# Notebook: a two-helix minibinder against methylglyoxal synthase

The target was methylglyoxal synthase from Streptomyces, possibly one domain of it.

Target sequence: MRVALVAQNGKKEALRAWATKHEAKLAGHDLVATGGTAQVLTECGLTARALASGPLGGDLHVAHLVATGEVDICIFLRDPAVHPAHEADVSALVRLALVHDVPLAQNESTANAVLTALL

Starting minibinder: SEEEEEEEEEEILDRLINFILRLAEYVEEHPEDEEGRKKVLKIIEMAKSLYRRFLDYMIERRARRRARQ

Folding the sequences together gives this model.
Amino acid sequence: MRVALVAQNGKKEALRAWATKHEAKLAGHDLVATGGTAQVLTECGLTARALASGPLGGDLHVAHLVATGEVDICIFLRDPAVHPAHEADVSALVRLALVHDVPLAQNESTANAVLTALL
Amino acid sequence: SEEEEEEEEEEILDRLINFILRLAEYVEEHPEDEEGRKKVLKIIEMAKSLYRRFLDYMIERRARRRARQ
């Protein structure tokens, strides 16, 4: 499956722990990630296609990949401390995931459920 | 046709995202060009806003068509 992964800044260490724990399952899939998240995944021993950083357009690029059918599952770990200025791109992602019926996990508990059921 | 309209709309979004991505490359590749980066970042935000506004238009228009069926 093609899996998009994004962790906003305060969630990057949570993603690191999660990806390390589930490395074997994740390694069997095609991973795409925003710049900082792709680096975390690489440090966990995974290979991921690196997009631009989230604020620079990477988040909207993930939303676009959802819209074009190039992503099957999106894991987007949101940081509650992220400034409202970055919420518009995430809102677009959420709407596109709804429109295209793409599984979207916005926290670790949902990511665990998606991983268990679909990966 | 409806399919032609949807294809044209998707092409517009694709062109916008590719435009944004080329601008993002400039910002990342030129950390020393403080003035150029500021201008390009402003253009990125304008293009992202246009993408989101066009997306809203598409979703609402397609929803209205379904409600009439």
């Amino acid at each position: 499956m093609r899996v998009a992964l994004v962790a906003q800044n305060g969630k990057k260490e949570a993603l690191r722990a999660w990806a390390t724990k589930h490395e074997a399952k994740l390694a069997g899939h095609d991973l795409v990630a925003t710049g900082g998240t792709a680096q975390v995944l690489t440090e966990c021993g995974l290979t991921a296609r690196a997009l631009a950083s989230g604020p620079l357009g990477g988040d909207l690029h993930v939303a676009h990949l959802v819209a074009t059918g190039e992503v099957d599952i999106c894991i987007f770990l949101r940081d509650p401390a992220v400034h409202p200025a970055h919420e518009a791109d995430v809102s677009a992602l959420v709407r596109l995931a709804l429109v295209h019926d793409v599984p979207l996990a916005q926290n670790e508990s949902t990511a665990n459920a998606v991983l268990t059921a679909l990966l | 046709s409806e399919e032609e309209e949807e294809e044209e709309e998707e092409e517009i979004l694709d062109r916008l995202i590719n435009f944004i991505l080329r601008l993002a490359e400039y910002v990342e590749e030129h950390p020393e060009d403080e003035e150029g980066r500021k201008k390009v970042l402003k253009i990125i935000e304008m293009a992202k806003s246009l993408y989101r506004r066009f997306l809203d238009y598409m979703i609402e228009r397609r929803a209205r068509r379904r409600a009439r069926q």

The site lay mainly on two target helices. One supplied Gly54, Pro55, Leu56, Leu60, His61 and His64; the other supplied Ala88, Asp89, Ala92, Arg95, Leu96 and Val99. Loop residues Ala52 and Gly57 completed it.

The binder met this surface with two helices of its own. On helix 1, Ile17, Leu21, Ala24 and Val27 gave nonpolar contacts, joined by Asp14 and Glu28. On helix 2, Ile44, Tyr51, Leu55 and Ile59 packed against the target, while Lys48, Arg52 and Asp56 formed salt bridges.

Structures and outcomes alike were computed, each verdict being a prediction drawn from a modelled interface, not a measurement.

## 1. Asp14Thr, Val40Ala and Arg52Asn

Binder Asp14 hydrogen-bonded to target His64. Arg52 packed on target Ala88 and formed a salt bridge with Asp89, while Val40 had no steady target contact.

On this prediction, the three replacements together would make binding weaker, so the working design stayed unchanged. Thr14 kept the His64 hydrogen bond, but Asn52 made only slight contact with the target and lost the salt bridge. Losing that positive charge opposite Asp89 probably contributed.

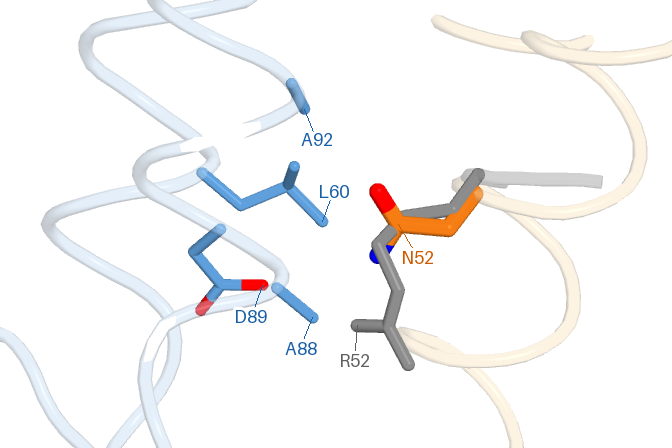
Arg52Asn in close-up, with the old side chain gray, the new one orange and target Leu60, Ala88, Asp89 and Ala92 blue. The close-ups each come from a single predicted structure, whose polar contacts are dashed; only those that persist from model to model count as bonds in the text.

## 2. Ile17Trp and Ala24Met

Two helix 1 residues grew larger. Ile17 packed on target Leu60, His61 and His64; Ala24 packed on Leu56.

The variant with Ile17Trp and Ala24Met was predicted to be affinity-lowering, and neither replacement was kept. Trp17 held the same three contacts and Met24 added Ala52, yet binder Leu21 lost His61 and Lys48 lost its hydrogen bond to the backbone of Pro55. The added bulk may have shifted neighbouring contacts, though the pair cannot be separated.

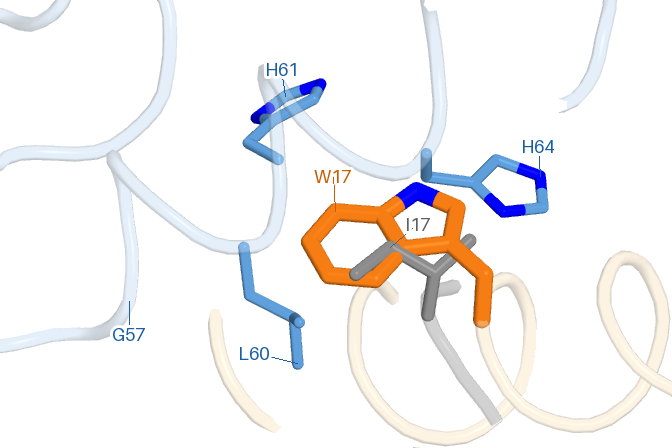
Ile17Trp beside target Gly57, Leu60, His61 and His64.

## 3. Ile17Trp and Tyr51Trp

Ile17Trp returned, now paired with a change on helix 2. Tyr51 packed on target Leu60 and His64 and also hydrogen-bonded to His64.

Predicted binding after Ile17Trp and Tyr51Trp was far weaker, leaving the working design as before. The model did not settle on a reliable arrangement, so no new contacts can be read. Two large tryptophans may have been too much bulk for this part of the interface, but their effects were not isolated.

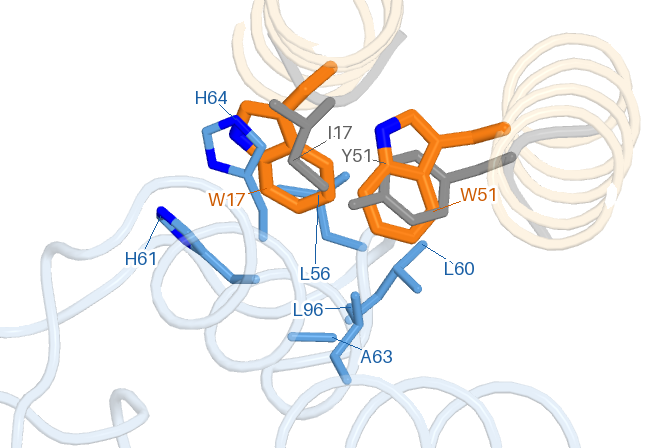
Ile17Trp and Tyr51Trp near target Leu56, Leu60, His61, Ala63, His64 and Leu96.

## 4. Asp14Asn, Ala24Ile and Tyr51His

Asp14 and Tyr51 both hydrogen-bonded to target His64, and Tyr51 also packed on Leu60. Ala24 rested against Leu56.

With these replacements, the binder may well bind the target less avidly, according to the prediction; the mutant was set aside. Asn14 and His51 made only glancing contacts, with neither hydrogen bond to His64 retained. Ile24 still packed on Leu56. Some neighbours gained contacts, but Lys48 lost the Pro55 backbone. Weaker polar anchoring at His64 is a likely contributor.

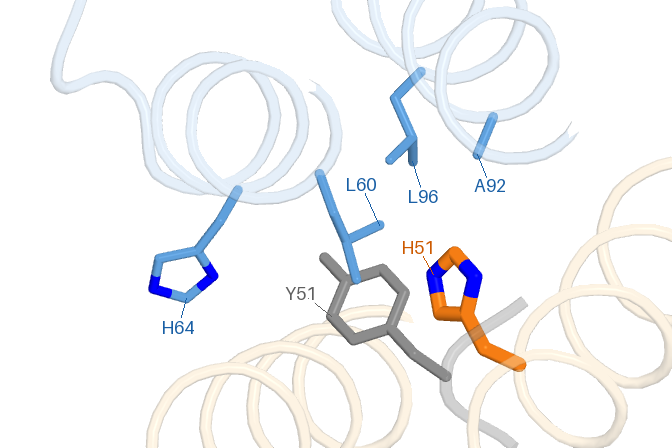
Tyr51His with target Leu60, His64, Ala92 and Leu96.

## 5. Asp14Thr and Lys48Arg

Asp14 hydrogen-bonded to target His64. Lys48 packed on Leu60, formed a salt bridge with Asp89 and hydrogen-bonded to the backbone of Pro55.

Swap in Asp14Thr and Lys48Arg and the binder was predicted to end up binding just like the working design, which was retained. Thr14 kept the bond to His64, and Arg48 reproduced all of Lys48's contacts. Both lysine and arginine are positively charged, which plausibly explains why either could serve opposite Asp89.

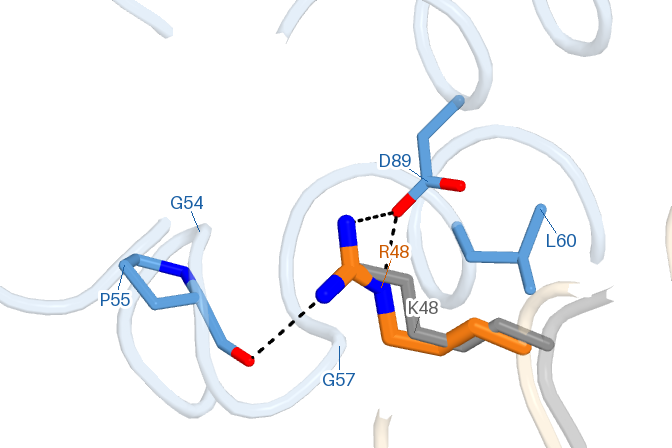
Lys48Arg with target Gly54, Pro55, Gly57, Leu60 and Asp89.

## 6. Val27Pro and Leu55Gly

Val27, on helix 1, packed on target Leu56. Leu55, on helix 2, packed on target Ala92 and Leu96.

On this prediction, Val27Pro and Leu55Gly would make binding no different, and neither was carried forward. That was surprising: both new residues lacked steady target contacts, and neighbouring Glu28 also lost Leu56. Proline often disturbs helices and glycine has no side chain to pack, so the contacts do not explain the unchanged result.

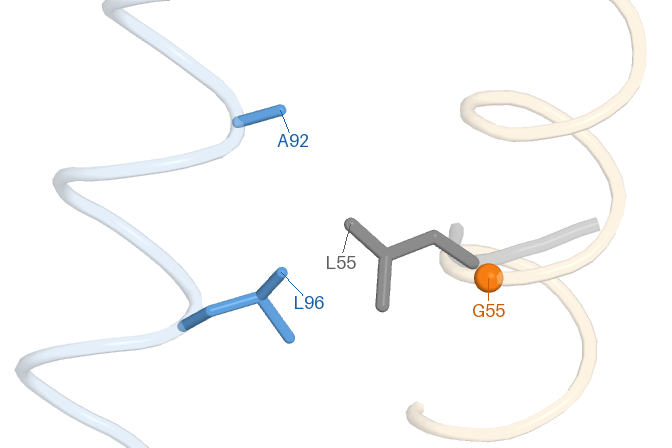
Leu55Gly beside target Ala92 and Leu96.

## 7. Ile17Met and Phe54Tyr

Ile17 packed on target Leu60, His61 and His64. Phe54, on helix 2, had no steady target contact.

The variant with Ile17Met and Phe54Tyr was predicted to be affinity-enhancing. Both replacements were carried forward into a new working design. Met17 touched the same three target residues, and Tyr54 still touched none steadily. Methionine's flexible, nonpolar chain may have suited the site, but the listed contacts do not account for the gain or divide the credit.

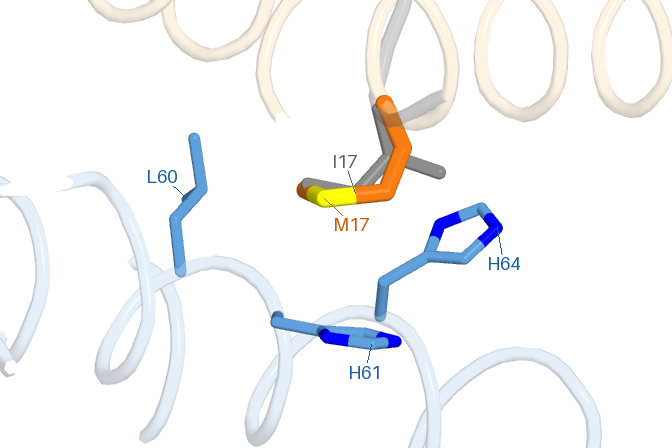
Ile17Met against target Leu60, His61 and His64.

## 8. Leu13Met and Met17Glu

From the updated design, Met17 was replaced by a charged residue. It had packed on target Leu60, His61 and His64; Leu13 had made only marginal contact with His64.

Predicted binding after Leu13Met and Met17Glu was far weaker, so Leu13 and Met17 remained. No dependable pose emerged. Putting a negative charge where a nonpolar side chain had packed on Leu60 probably hurt, although Leu13Met was changed at the same time.

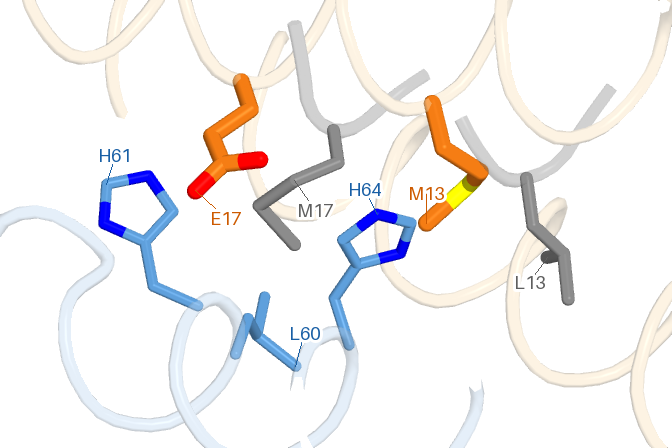
Met17Glu and Leu13Met near target Leu60, His61 and His64.

## 9. Leu13Thr and Glu45Asn

These replacements tested the interface's edges. Leu13 lightly contacted target His64, and Glu45 lightly contacted Pro55.

With Leu13Thr and Glu45Asn, the binder may well bind the target just as before, by this prediction; the working design was not altered. Thr13 kept its slight contact, while Asn45 had no steady one. Elsewhere, Glu10 gained packing on Thr68 and Ile59 on Arg95. The original contacts were small, which may be why changing them cost little.

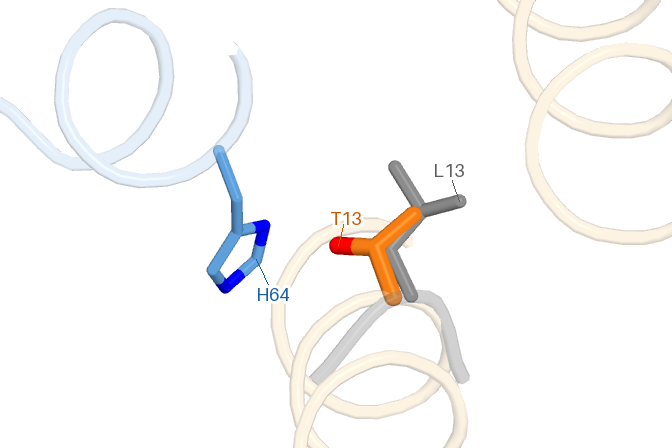
Leu13Thr beside target His64.

## 10. Lys48Gln and Arg52Asn

Both replacements removed positive charge from helix 2. Lys48 packed on target Leu60 and Arg52 on Ala88 and Ala92; both formed salt bridges with Asp89.

Swap in Lys48Gln and Arg52Asn and the binder was predicted to end up a much weaker binder. Both original residues stayed. Gln48 and Asn52 still hydrogen-bonded to Asp89, and most packing remained. The likely loss was charge: neutral side chains could not replace the two salt bridges.

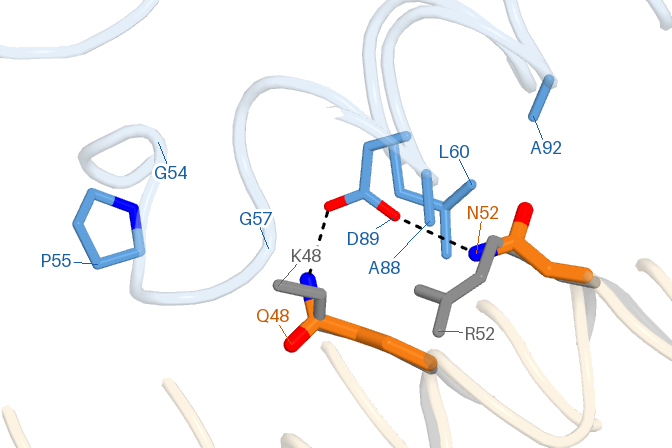
Lys48Gln and Arg52Asn around target Gly54, Pro55, Gly57, Leu60, Ala88, Asp89 and Ala92.

## 11. Glu28Phe and Tyr51Phe

Glu28 packed on target Leu56. Tyr51 packed on Leu60 and His64 and hydrogen-bonded to His64.

On this prediction, Glu28Phe and Tyr51Phe would make binding much weaker, and the working design continued without them. The complex had no trustworthy modelled pose. Phenylalanine keeps tyrosine's aromatic ring but lacks its hydroxyl, so loss of the His64 hydrogen bond may have contributed; Glu28Phe could also have mattered.

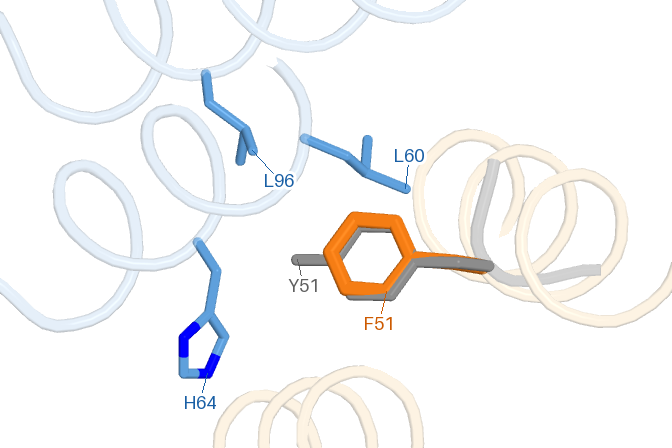
Tyr51Phe near target Leu60, His64 and Leu96.

## 12. Leu21Phe and Ala24Glu

Leu21 packed on target His61, and Ala24 packed on Leu56. One replacement enlarged its side chain; the other introduced a negative charge.

The variant with Leu21Phe and Ala24Glu was predicted to be strongly affinity-lowering, and it was not adopted. The binding pose could not be modelled with confidence. Charge at position 24 was probably a poor match for nonpolar Leu56, but the added size at position 21 was not tested separately.

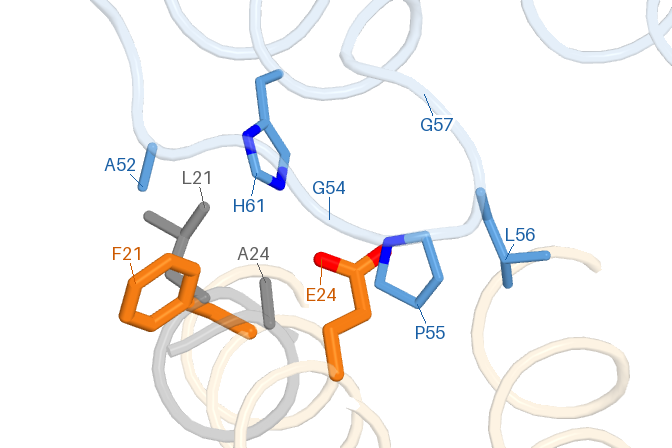
Ala24Glu and Leu21Phe near target Ala52, Gly54, Pro55, Leu56, Gly57 and His61.

## 13. Asp14Glu, Leu41Asn and Lys48Pro

Asp14 hydrogen-bonded to target His64, Leu41 lightly contacted Leu56, and Lys48 packed on Leu60 while forming a salt bridge with Asp89.

Predicted binding after these three replacements was far weaker; all three original residues were retained. Again, the model gave no reliable pose. Proline cannot supply Lys48's positive charge and commonly disrupts a helix, making Lys48Pro a plausible cause, though not an isolated one.

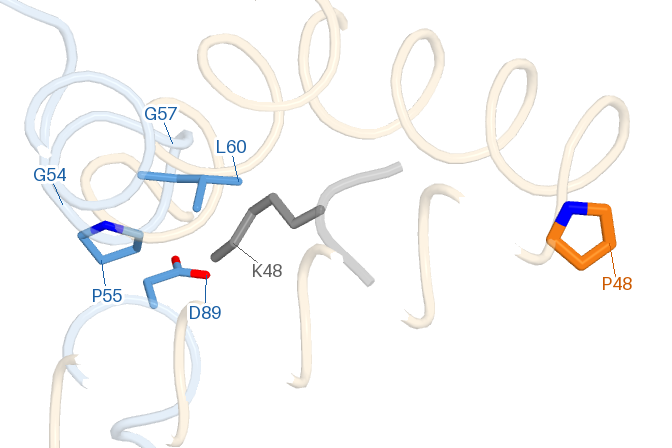
Lys48Pro laid onto the earlier design's pose, with target Gly54, Pro55, Gly57, Leu60 and Asp89.

## 14. Met17Ile, Leu21Ile and Tyr54Phe

This mutant restored the starting residues at positions 17 and 54 and also changed Leu21. Met17 packed on target Leu60, His61 and His64, Leu21 packed on His61, and Tyr54 had no steady contact.

With these replacements, the binder may well bind the target just as before, the prediction suggested, and the working design kept Met17, Leu21 and Tyr54. All listed contacts were preserved. Similar nonpolar character at positions 17 and 21 may explain the tolerance, and it leaves any specific advantage of Met17 uncertain.

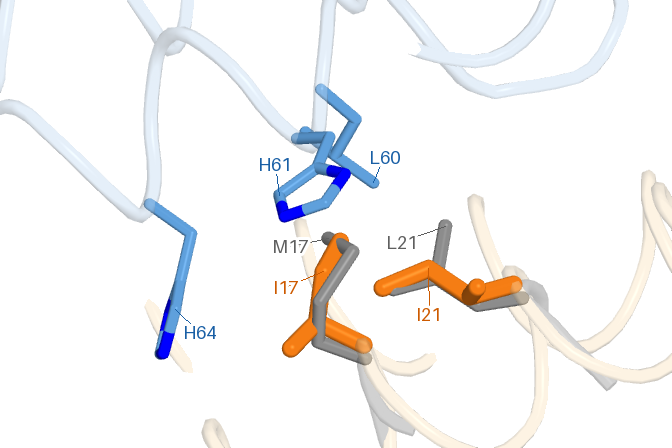
Met17Ile and Leu21Ile beside target Leu60, His61 and His64.

## 15. Lys48Arg, Asp56Asn and Ile59Leu

Lys48 packed on target Leu60 and formed a salt bridge with Asp89. Asp56 formed a salt bridge with Arg95, and Ile59 packed on Val99.

Swap in Lys48Arg, Asp56Asn and Ile59Leu and the binder was predicted to end up a stronger binder. All three replacements entered the working design. Arg48 preserved Lys48's contacts, Asn56 exchanged the salt bridge for a hydrogen bond, and Leu59 packed on both Arg95 and Val99. That broader nonpolar contact may have helped, but the gain belongs to the combination.

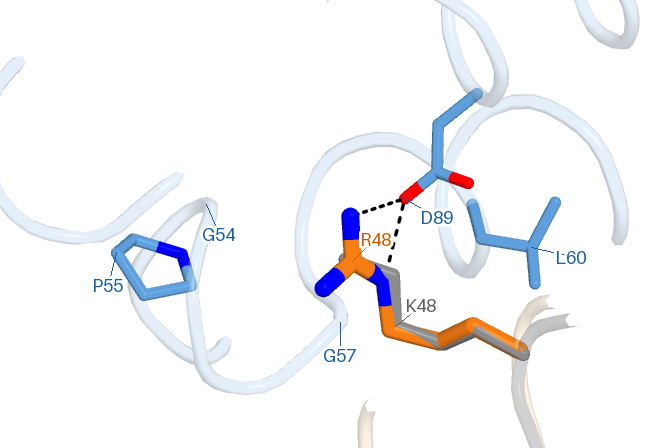
Lys48Arg with target Gly54, Pro55, Gly57, Leu60 and Asp89.

## 16. Asp14Thr, Arg48Lys and Arg52Ile

Asp14 hydrogen-bonded to target His64. Arg48 packed on Leu60 and Arg52 on Ala88 and Ala92, with both arginines forming salt bridges to Asp89.

On this prediction, the three replacements would make binding weaker, so none was kept. Thr14 and Lys48 preserved their predecessors' contacts. Ile52 packed on Leu60 and Ala88 but lost Ala92 and the Asp89 salt bridge. Losing charge at position 52 is the likeliest explanation, although the replacements were tested together.

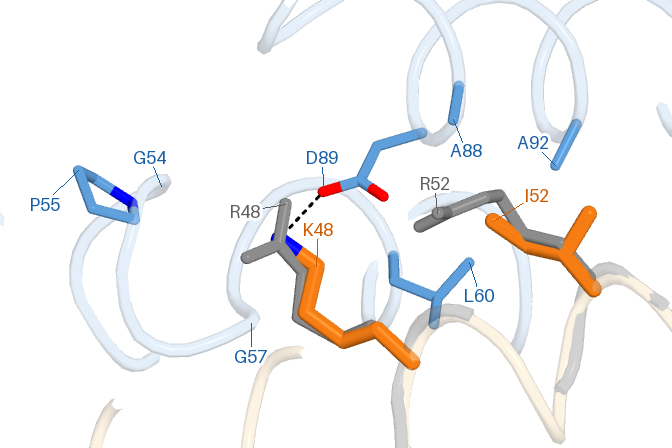
Arg48Lys and Arg52Ile near target Gly54, Pro55, Gly57, Leu60, Ala88, Asp89 and Ala92.

## The overall best

The best design combined Ile17Met, Phe54Tyr, Lys48Arg, Asp56Asn and Ile59Leu. It was predicted to bind far more strongly than the start, with a confidently modelled interface.

Final sequence: SEEEEEEEEEEILDRLMNFILRLAEYVEEHPEDEEGRKKVLKIIEMARSLYRRYLNYMLERRARRRARQ

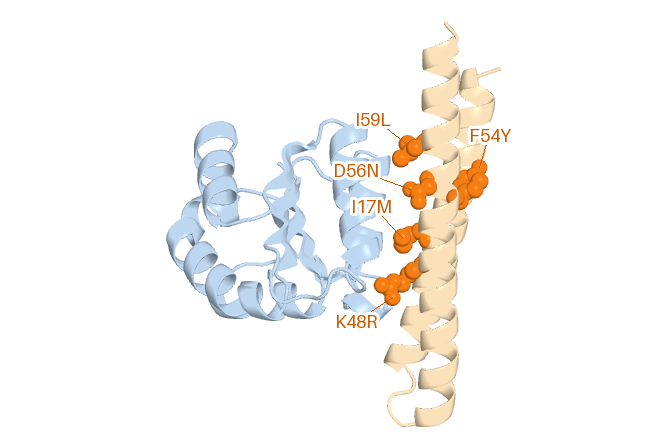
The whole final complex, with the target pale blue, the binder pale orange and side chains differing from the start shown as orange spheres.

## What this target wants from a binder

The predictions favor positive charge at binder positions 48 and 52, facing target Asp89. Lysine and arginine both served at 48. At 52, every mutant that replaced arginine with asparagine or isoleucine fared worse, though always alongside other changes.

Position 17 favors a nonpolar side chain against Leu60, His61 and His64. Isoleucine and methionine were both workable; tryptophan and glutamate appeared only in weaker combinations. Leucine or isoleucine suited position 21, while small Ala24 remained the safest choice beside Leu56.

Tyr51 is worth keeping for its packing and its hydrogen bond to His64: tryptophan, histidine and phenylalanine all appeared in weaker mutants. At position 14, aspartate or threonine could hydrogen-bond to His64. Toward Arg95 and Val99, Asn56 with Leu59 belonged to a favorable set, without proof of either one's separate value.

The main cautions are to avoid losing charge near Asp89, placing acid against the nonpolar patch, or crowding helix 1. Contact loss alone was not decisive, however: Val27Pro with Leu55Gly left predicted binding unchanged.